# Exploring a nanobody against a DUF3795 domain-containing protein

The target, a DUF3795 domain-containing protein: MEKSDIIDSIACCGLICRLCHLAGDCDGCRNTASKCSNHSDHWGGCYQRKCCRGRGIKGCWECGDFPCDKEMFDVTTHDLKIRACVRCIKEDGPERFVEYVLGNEKNGIRYGFRKDYDGLGSEEEVLRLLRIGKKNQ

The starting nanobody, numbered sequentially rather than by an antibody scheme: QVQLVESGGGLVQAGGSLRLSCAASGIIFRELIMAWYRQDPGKQRALVARIFNRGSTDYDDSVKGRFTISRDNAKNTVHLQMNSLKPEDTAVYYCNAFIWDDMTSYWGQGTQVTVSS

Modelled complex:
Amino acid sequence: MEKSDIIDSIACCGLICRLCHLAGDCDGCRNTASKCSNHSDHWGGCYQRKCCRGRGIKGCWECGDFPCDKEMFDVTTHDLKIRACVRCIKEDGPERFVEYVLGNEKNGIRYGFRKDYDGLGSEEEVLRLLRIGKKNQ
Amino acid sequence: QVQLVESGGGLVQAGGSLRLSCAASGIIFRELIMAWYRQDPGKQRALVARIFNRGSTDYDDSVKGRFTISRDNAKNTVHLQMNSLKPEDTAVYYCNAFIWDDMTSYWGQGTQVTVSS
């Protein structure tokens, strides 16, 4: 899987759809093909995608009103991870964000739902895990 | 083992109001995305309103300003306040619970709403 494909799969909400358990059905909601919206169609449409398209922005990391409490930022199982991912993309850029995630995977820090970025106590803890990771000696 | 039980449906005249309720058991309610769907004869169920874990909401355009979804995580209930009802709101309404992890939906048995003109 090429790094550019992973970057292109970043959803408007900051999740990496190519690394998601839904990857069979979704290529990333900001891709031009828009086949990535199967999940959103099941739920009557995703707020973050609709909002970002209406504002003409690529994702919530370009929004001057971030953070908000809508939809994907209000899913208690992983909303801290989602919010932290948006902050990471905003502050460090999407290329660096993906580099963190892929580098952390090599060190045994797993991205998926209810894995190592979920279940932390704060957005700050998620950002620290992204940027620093665990020591792998 | 998961159960969703709807109540509050019935017959009402146009312009009237109904409040639908749904009680959930056998599942961790705070992790659910709760919704109300409607079904017209011969059609697929359609999303009416959806409420996320901490209270953010999404509505079908046809009910915005008239319907309000709410949840009580302490009582494991979700409600649909239906105001300014119209004959076209007549349908069977279903409570739905969705868990993100495995994309599983759970459904109630439905409650009839009939709006007479």

Every structure and binding outcome here is computed, not measured.

## 1. Serine 56 to lysine

What happens if we change the binder's serine 56 to lysine, in CDR2?

Result: The substitution is predicted to weaken binding. Neither design can be placed reliably on the target, so contacts cannot tell us why. The starting design remains the running best.

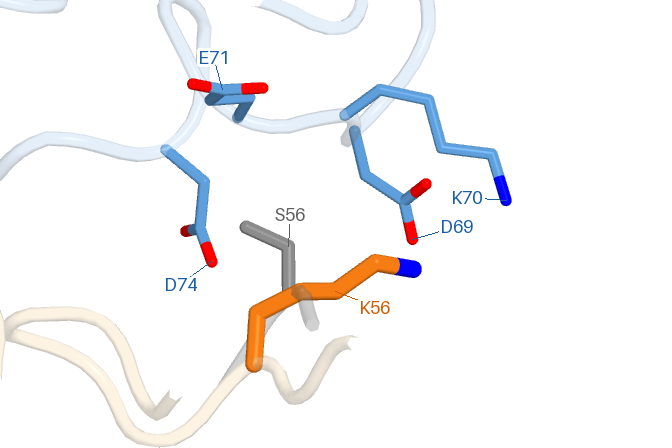
Serine 56 to lysine near target Asp69, Lys70, Glu71 and Asp74, with the old side chain gray, the new one orange and target residues blue. Only one of the repeated predictions is pictured each time, with dashes for its possible hydrogen bonds; only those that persist from model to model count as bonds in the text.

## 2. Asparagine 53 to tyrosine

Does an aromatic ring suit this loop, if we change asparagine 53 to tyrosine?

Result: Predicted binding strengthens, and the variant becomes the running best. The binder now takes a definite position, with its Tyr53 against target Thr76. The broad ring may offer a packing surface that the small amide lacks.

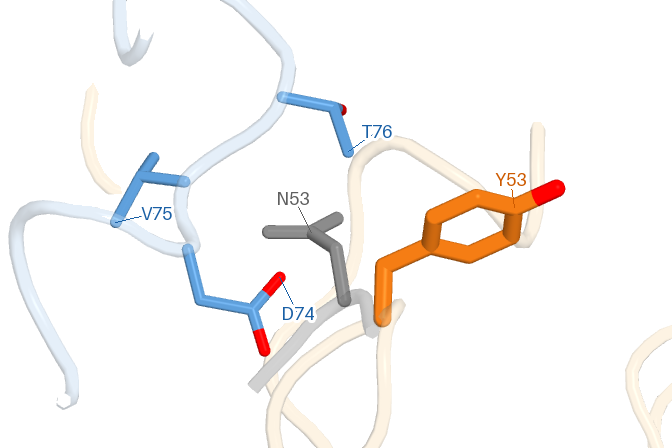
Asparagine 53 to tyrosine, with target Asp74, Val75 and Thr76.

## 3. Glycine 55 to histidine, aspartate 58 to arginine

What follows from pairing glycine 55 to histidine with aspartate 58 to arginine, both in CDR2?

Result: The pair is predicted to strengthen binding greatly, and both are carried forward. Binder Asp58 puts a negative charge near target Glu71. Arginine instead forms a salt bridge with that glutamate, lies against target Trp43 and hydrogen-bonds to the backbone of target Gly45. Binder position 55 keeps its backbone hydrogen bond to target Asp74, while binder Ser56 leaves target Lys70. Relief of charge repulsion is a plausible explanation, but neither substitution is tested alone.

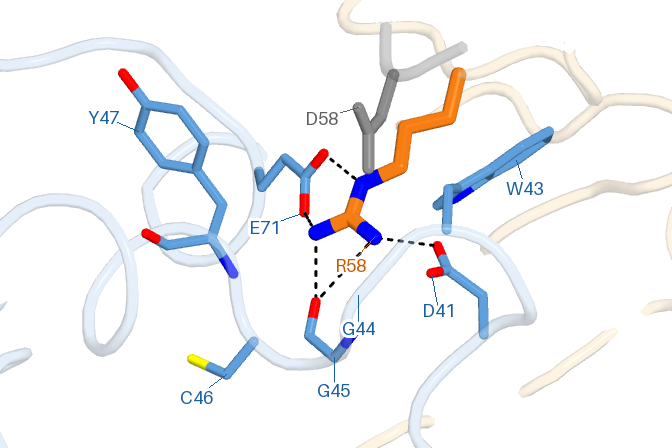
Aspartate 58 to arginine, with target Trp43, Gly45 and Glu71.

## 4. Tyrosine 53 to leucine

How does a branched hydrocarbon compare with a ring, if we change tyrosine 53 to leucine?

Result: Modelled binding is much weaker, so tyrosine stays. Leucine keeps the backbone hydrogen bond with target Asp74 and touches target Asp74 and Val75 as well as Thr76. In CDR1, however, binder Arg30 loses its backbone hydrogen bond to target Thr76, and binder Glu31 loses both its contact with target Thr77 and its salt bridge to target Arg114. Binder Arg58 also nears the like-charged target Lys50. The ring may hold the binder at an angle that lets CDR1 engage.

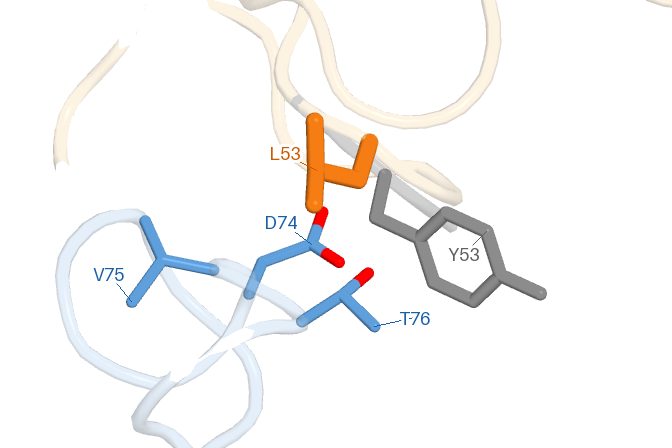
Tyrosine 53 to leucine, with target Asp74, Val75 and Thr76.

## 5. Aspartate 101 to leucine

Turning to CDR3, what should we expect from aspartate 101 to leucine?

Result: This is predicted to weaken binding and is set aside. Leucine keeps the backbone hydrogen bond to target His21 and rests against the target's His21, Thr77, His78 and Phe113, but gives up aspartate's hydrogen bonds to Thr77 and His78. Binder Arg58 again approaches target Lys50. Extra packing apparently cannot replace those polar bonds.

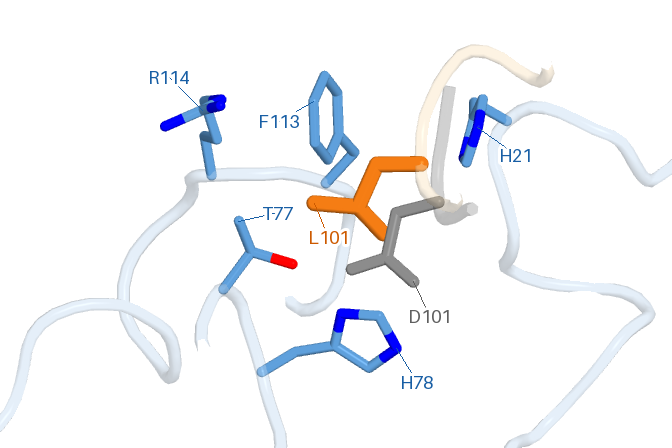
Aspartate 101 to leucine, with target His21, Thr77, His78 and Phe113.

## 6. Arginine 58 to lysine

Does the kind of positive side chain matter in CDR2, if we change arginine 58 to lysine?

Result: Predicted binding is about the same, and the running best keeps arginine. Lysine only grazes target Trp43 and Gly44, with no salt bridge to target Glu71 or hydrogen bond to target Gly45. Those bonds therefore seem dispensable. The gain in variant 3 may owe more to removing aspartate, or to adding histidine.

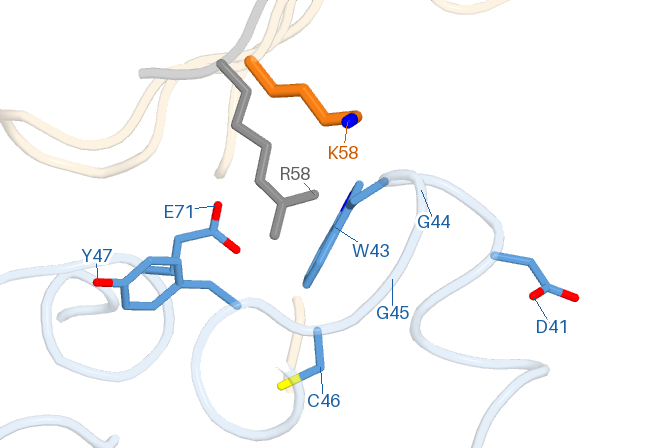
Arginine 58 to lysine, with target Trp43, Gly44, Gly45 and Glu71.

## 7. Arginine 50 to lysine, arginine 54 to phenylalanine

What if CDR2 takes both arginine 50 to lysine and arginine 54 to phenylalanine?

Result: Computed binding weakens sharply, and neither is kept. The variant has no dependable placement on the target. In the running best, binder Arg50 only brushes target Trp43, whereas binder Arg54 forms salt bridges with target Asp74 and Asp79. Phenylalanine cannot pair with these acids, a likely cost, though the lysine may contribute too.

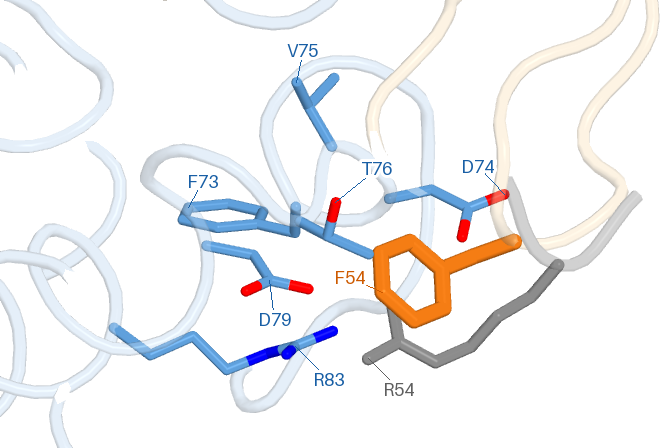
Arginine 54 to phenylalanine, overlaid on the earlier design's pose, with target Asp74, Asp79 and Arg83.

## 8. Serine 56 to threonine, tyrosine 59 to arginine

How does the same loop respond to serine 56 to threonine with tyrosine 59 to arginine?

Result: Binding is predicted to stay roughly level, and the running best stands. Threonine keeps serine's backbone hydrogen bond to target Asp74 and adds one from its side chain, while the bond to the target backbone moves from Glu71 to Asp69. Binder position 59 goes from skimming target Trp43 to having no consistent partner. Retaining a small hydroxyl side chain and altering a peripheral one may explain the tie.

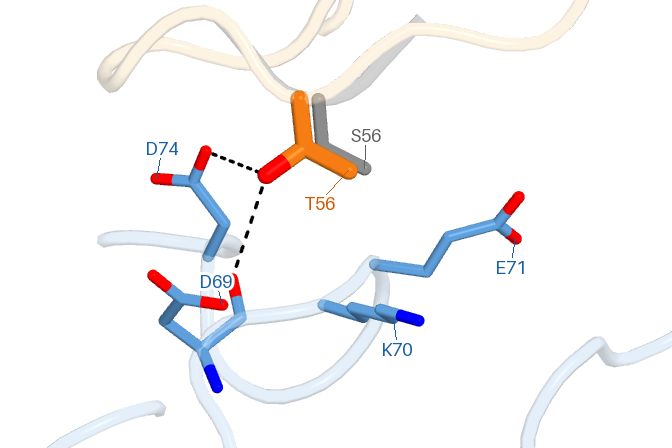
Serine 56 to threonine, with target Asp69, Glu71 and Asp74.

## 9. Phenylalanine 52 to tyrosine

What does one added hydroxyl do in CDR2, when we change phenylalanine 52 to tyrosine?

Result: It is predicted to strengthen binding, and tyrosine joins the running best. The ring still lies against target Glu71, Asp74 and Val75, and now also hydrogen-bonds to that glutamate. Binder Ser56 regains contact with target Lys70. The benefit probably comes from adding a polar bond without sacrificing packing.

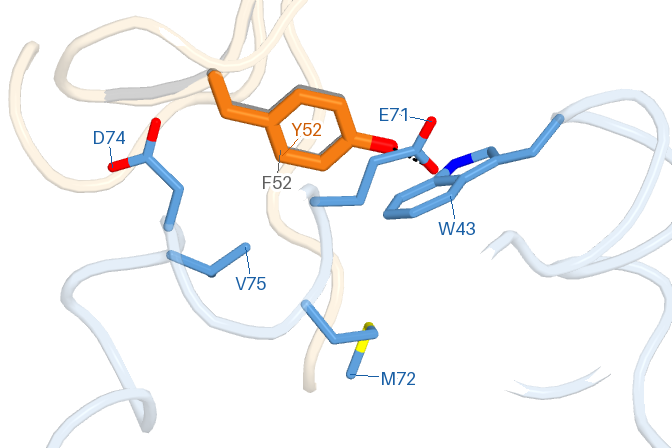
Phenylalanine 52 to tyrosine, with target Glu71, Asp74 and Val75.

## 10. Isoleucine 33 to leucine, methionine 103 to glycine

What about isoleucine 33 to leucine in CDR1, together with methionine 103 to glycine in CDR3?

Result: Predicted binding weakens, so both are dropped. Leucine meets target Trp43 and Val75 as isoleucine does. Glycine trades methionine's packing against target Leu22 and His39 for a backbone hydrogen bond to that histidine. Binder Tyr53 loses its hold on target Asp74, although binder Arg54 gains a salt bridge there and binder Arg50 bonds to the backbone of target Gly45. The lost packing may outweigh these gains, but the two substitutions cannot be separated.

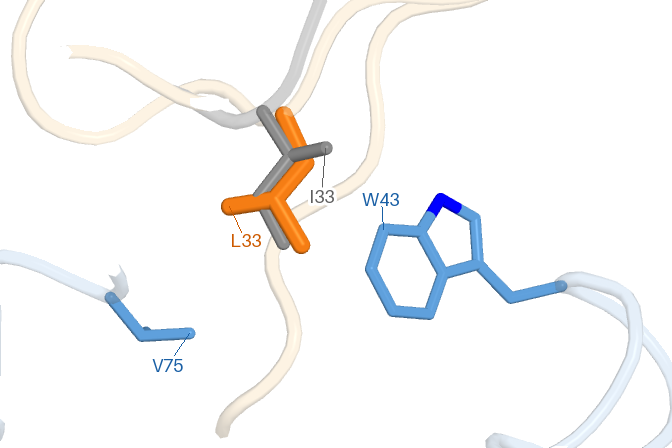
Isoleucine 33 to leucine, with target Trp43 and Val75.

## 11. Arginine 54 to histidine, aspartate 101 to asparagine

How do largely neutral polar groups compare with charges, given arginine 54 to histidine in CDR2 and aspartate 101 to asparagine in CDR3?

Result: The pair is predicted to weaken binding greatly and is not adopted. No reliable complex emerges. Histidine is unlikely to reproduce arginine's salt bridge to target Asp79, and asparagine may alter the hydrogen bonds to target Thr77 and His78. Either or both could be responsible.

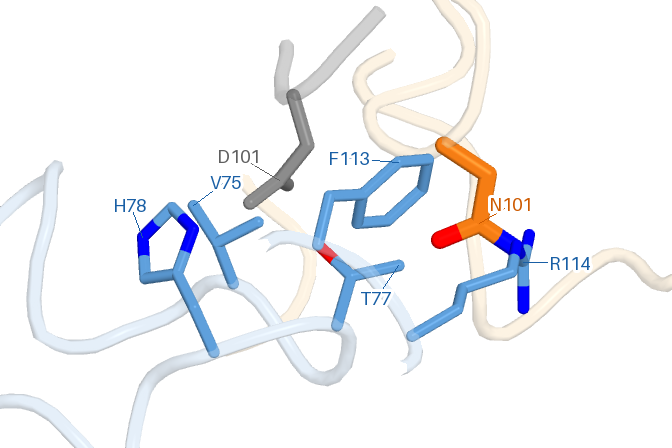
Aspartate 101 to asparagine, overlaid on the earlier design's pose, with target Thr77, His78 and Phe113.

## 12. Phenylalanine 98 to valine, methionine 103 to isoleucine

Keeping both CDR3 sites hydrophobic, what comes of phenylalanine 98 to valine and methionine 103 to isoleucine?

Result: Much weaker binding is predicted, leaving the running best unchanged. Valine still contacts target Trp43, as phenylalanine does. Isoleucine loses methionine's contact with target Leu22 and scarcely reaches target His39, and binder Asp102 comes away from target Phe113. Reach and shape seem to matter beyond hydrophobicity, though each substitution's share is unknown.

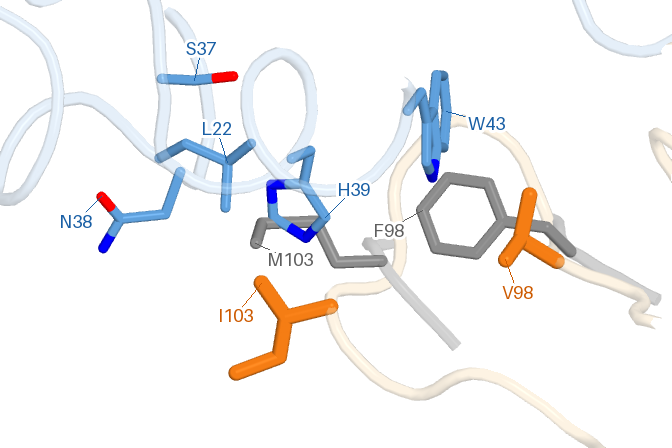
Methionine 103 to isoleucine and phenylalanine 98 to valine, with target Leu22, His39 and Trp43.

## 13. Serine 56 to isoleucine, asparagine 96 to glycine

Where do we land with serine 56 to isoleucine in CDR2 and asparagine 96 to glycine in CDR3?

Result: Modelled binding weakens greatly, and both are discarded. The variant's position on the target is uncertain. Serine nestles against target Lys70 and Asp74 and hydrogen-bonds to the backbone of target Glu71. Isoleucine, like the earlier lysine, is larger and lacks the hydroxyl that threonine preserves, which may explain the pattern. Binder Asn96 has no lasting target contact, but glycine there could loosen the loop.

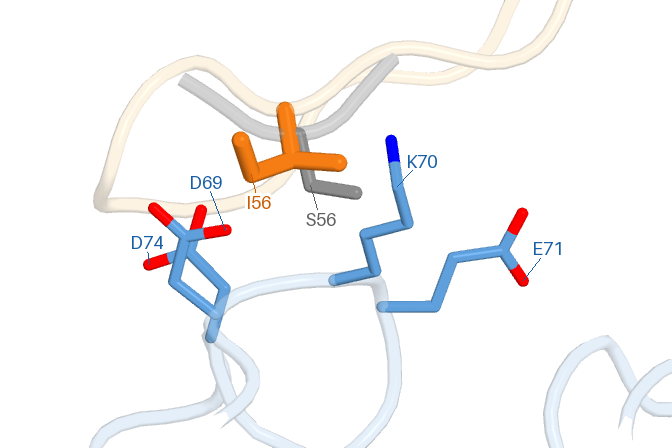
Serine 56 to isoleucine, overlaid on the earlier design's pose, with target Lys70, Glu71 and Asp74.

## 14. Serine 56 to threonine, tryptophan 100 to aspartate

What if serine 56 to threonine returns, now with tryptophan 100 to aspartate in CDR3?

Result: This combination is predicted to weaken binding severely and is not carried forward. It yields no trustworthy arrangement of the two proteins. In the running best, binder Trp100 spans the target's Leu15, His39, Trp43, Met72 and His78, a largely hydrophobic and aromatic patch ill suited to a small acid. Since threonine is tolerated in variant 8, losing tryptophan is the likelier cause.

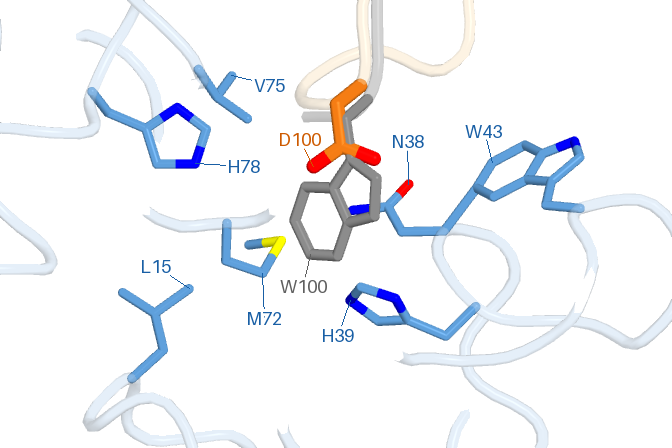
Tryptophan 100 to aspartate, with target Leu15, His39, Trp43, Met72 and His78.

## 15. Tyrosine 52 to glycine

What does a more flexible CDR2 do, if we change tyrosine 52 to glycine?

Result: Predicted binding is far weaker, so tyrosine remains. Glycine loses the hydrogen bond to target Glu71 and the ring's packing, leaving only a faint touch on target Asp74. Binder Ile33 parts from target Val75, and binder Tyr53 from target Asp74. New contacts, from binder Ser56 to target Asp74 and binder Phe98 to target His42, apparently do not compensate. The ring seems to support its neighbours as well as gripping the target.

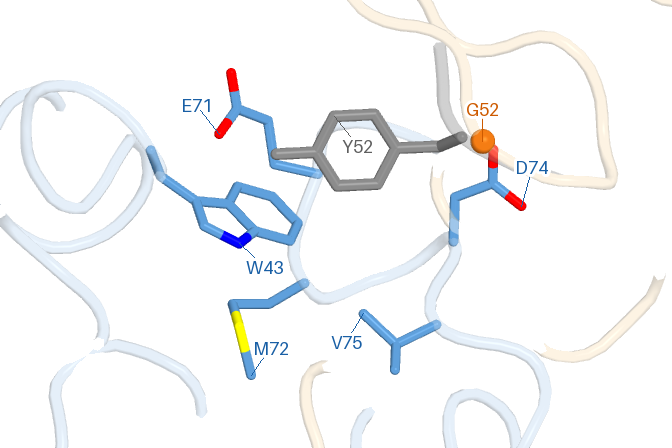
Tyrosine 52 to glycine, with target Glu71, Asp74 and Val75.

## What this target wants from a binder

The overall best is variant 9, which carries phenylalanine 52 to tyrosine, asparagine 53 to tyrosine, glycine 55 to histidine and aspartate 58 to arginine. It is predicted to bind far more strongly than the start, with a confidently modelled interface.

Its sequence: QVQLVESGGGLVQAGGSLRLSCAASGIIFRELIMAWYRQDPGKQRALVARIYYRHSTRYDDSVKGRFTISRDNAKNTVHLQMNSLKPEDTAVYYCNAFIWDDMTSYWGQGTQVTVSS

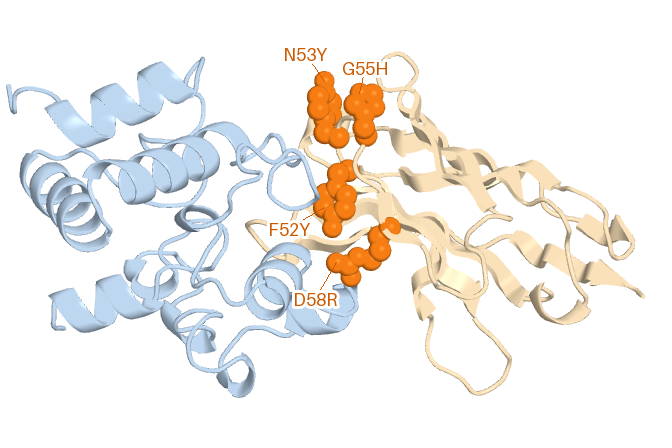
The whole final complex, with the target pale blue, the binder pale orange and side chains that differ from the start as orange spheres.

In CDR2, the predictions favor tyrosines at 52 and 53, lying along the target's stretch from Glu71 to Thr76, and a small hydroxyl side chain at 56. The binder backbone from 53 to 56 hydrogen-bonds to target Asp74. Positive charge appears to suit this acidic surface: arginine at 54, facing target Asp79, and either arginine or lysine at 58.

In CDR3, they favor large hydrophobic side chains, Phe98, Trp100 and Met103, over the target patch around Leu22, His39 and Trp43, although this evidence comes from paired substitutions. Binder Asp101 supplies hydrogen bonds to target Thr77 and His78. CDR1 adds support, with binder Glu31 pairing with target Arg114 and binder Ile33 meeting target Trp43 and Val75.

The predictions argue against removing the rings at binder positions 52 and 53, putting lysine at 56 or placing leucine at 101. Less directly, they also discourage an acid at 58 or 100, the loss of arginine at 54, and shorter side chains at 98 and 103.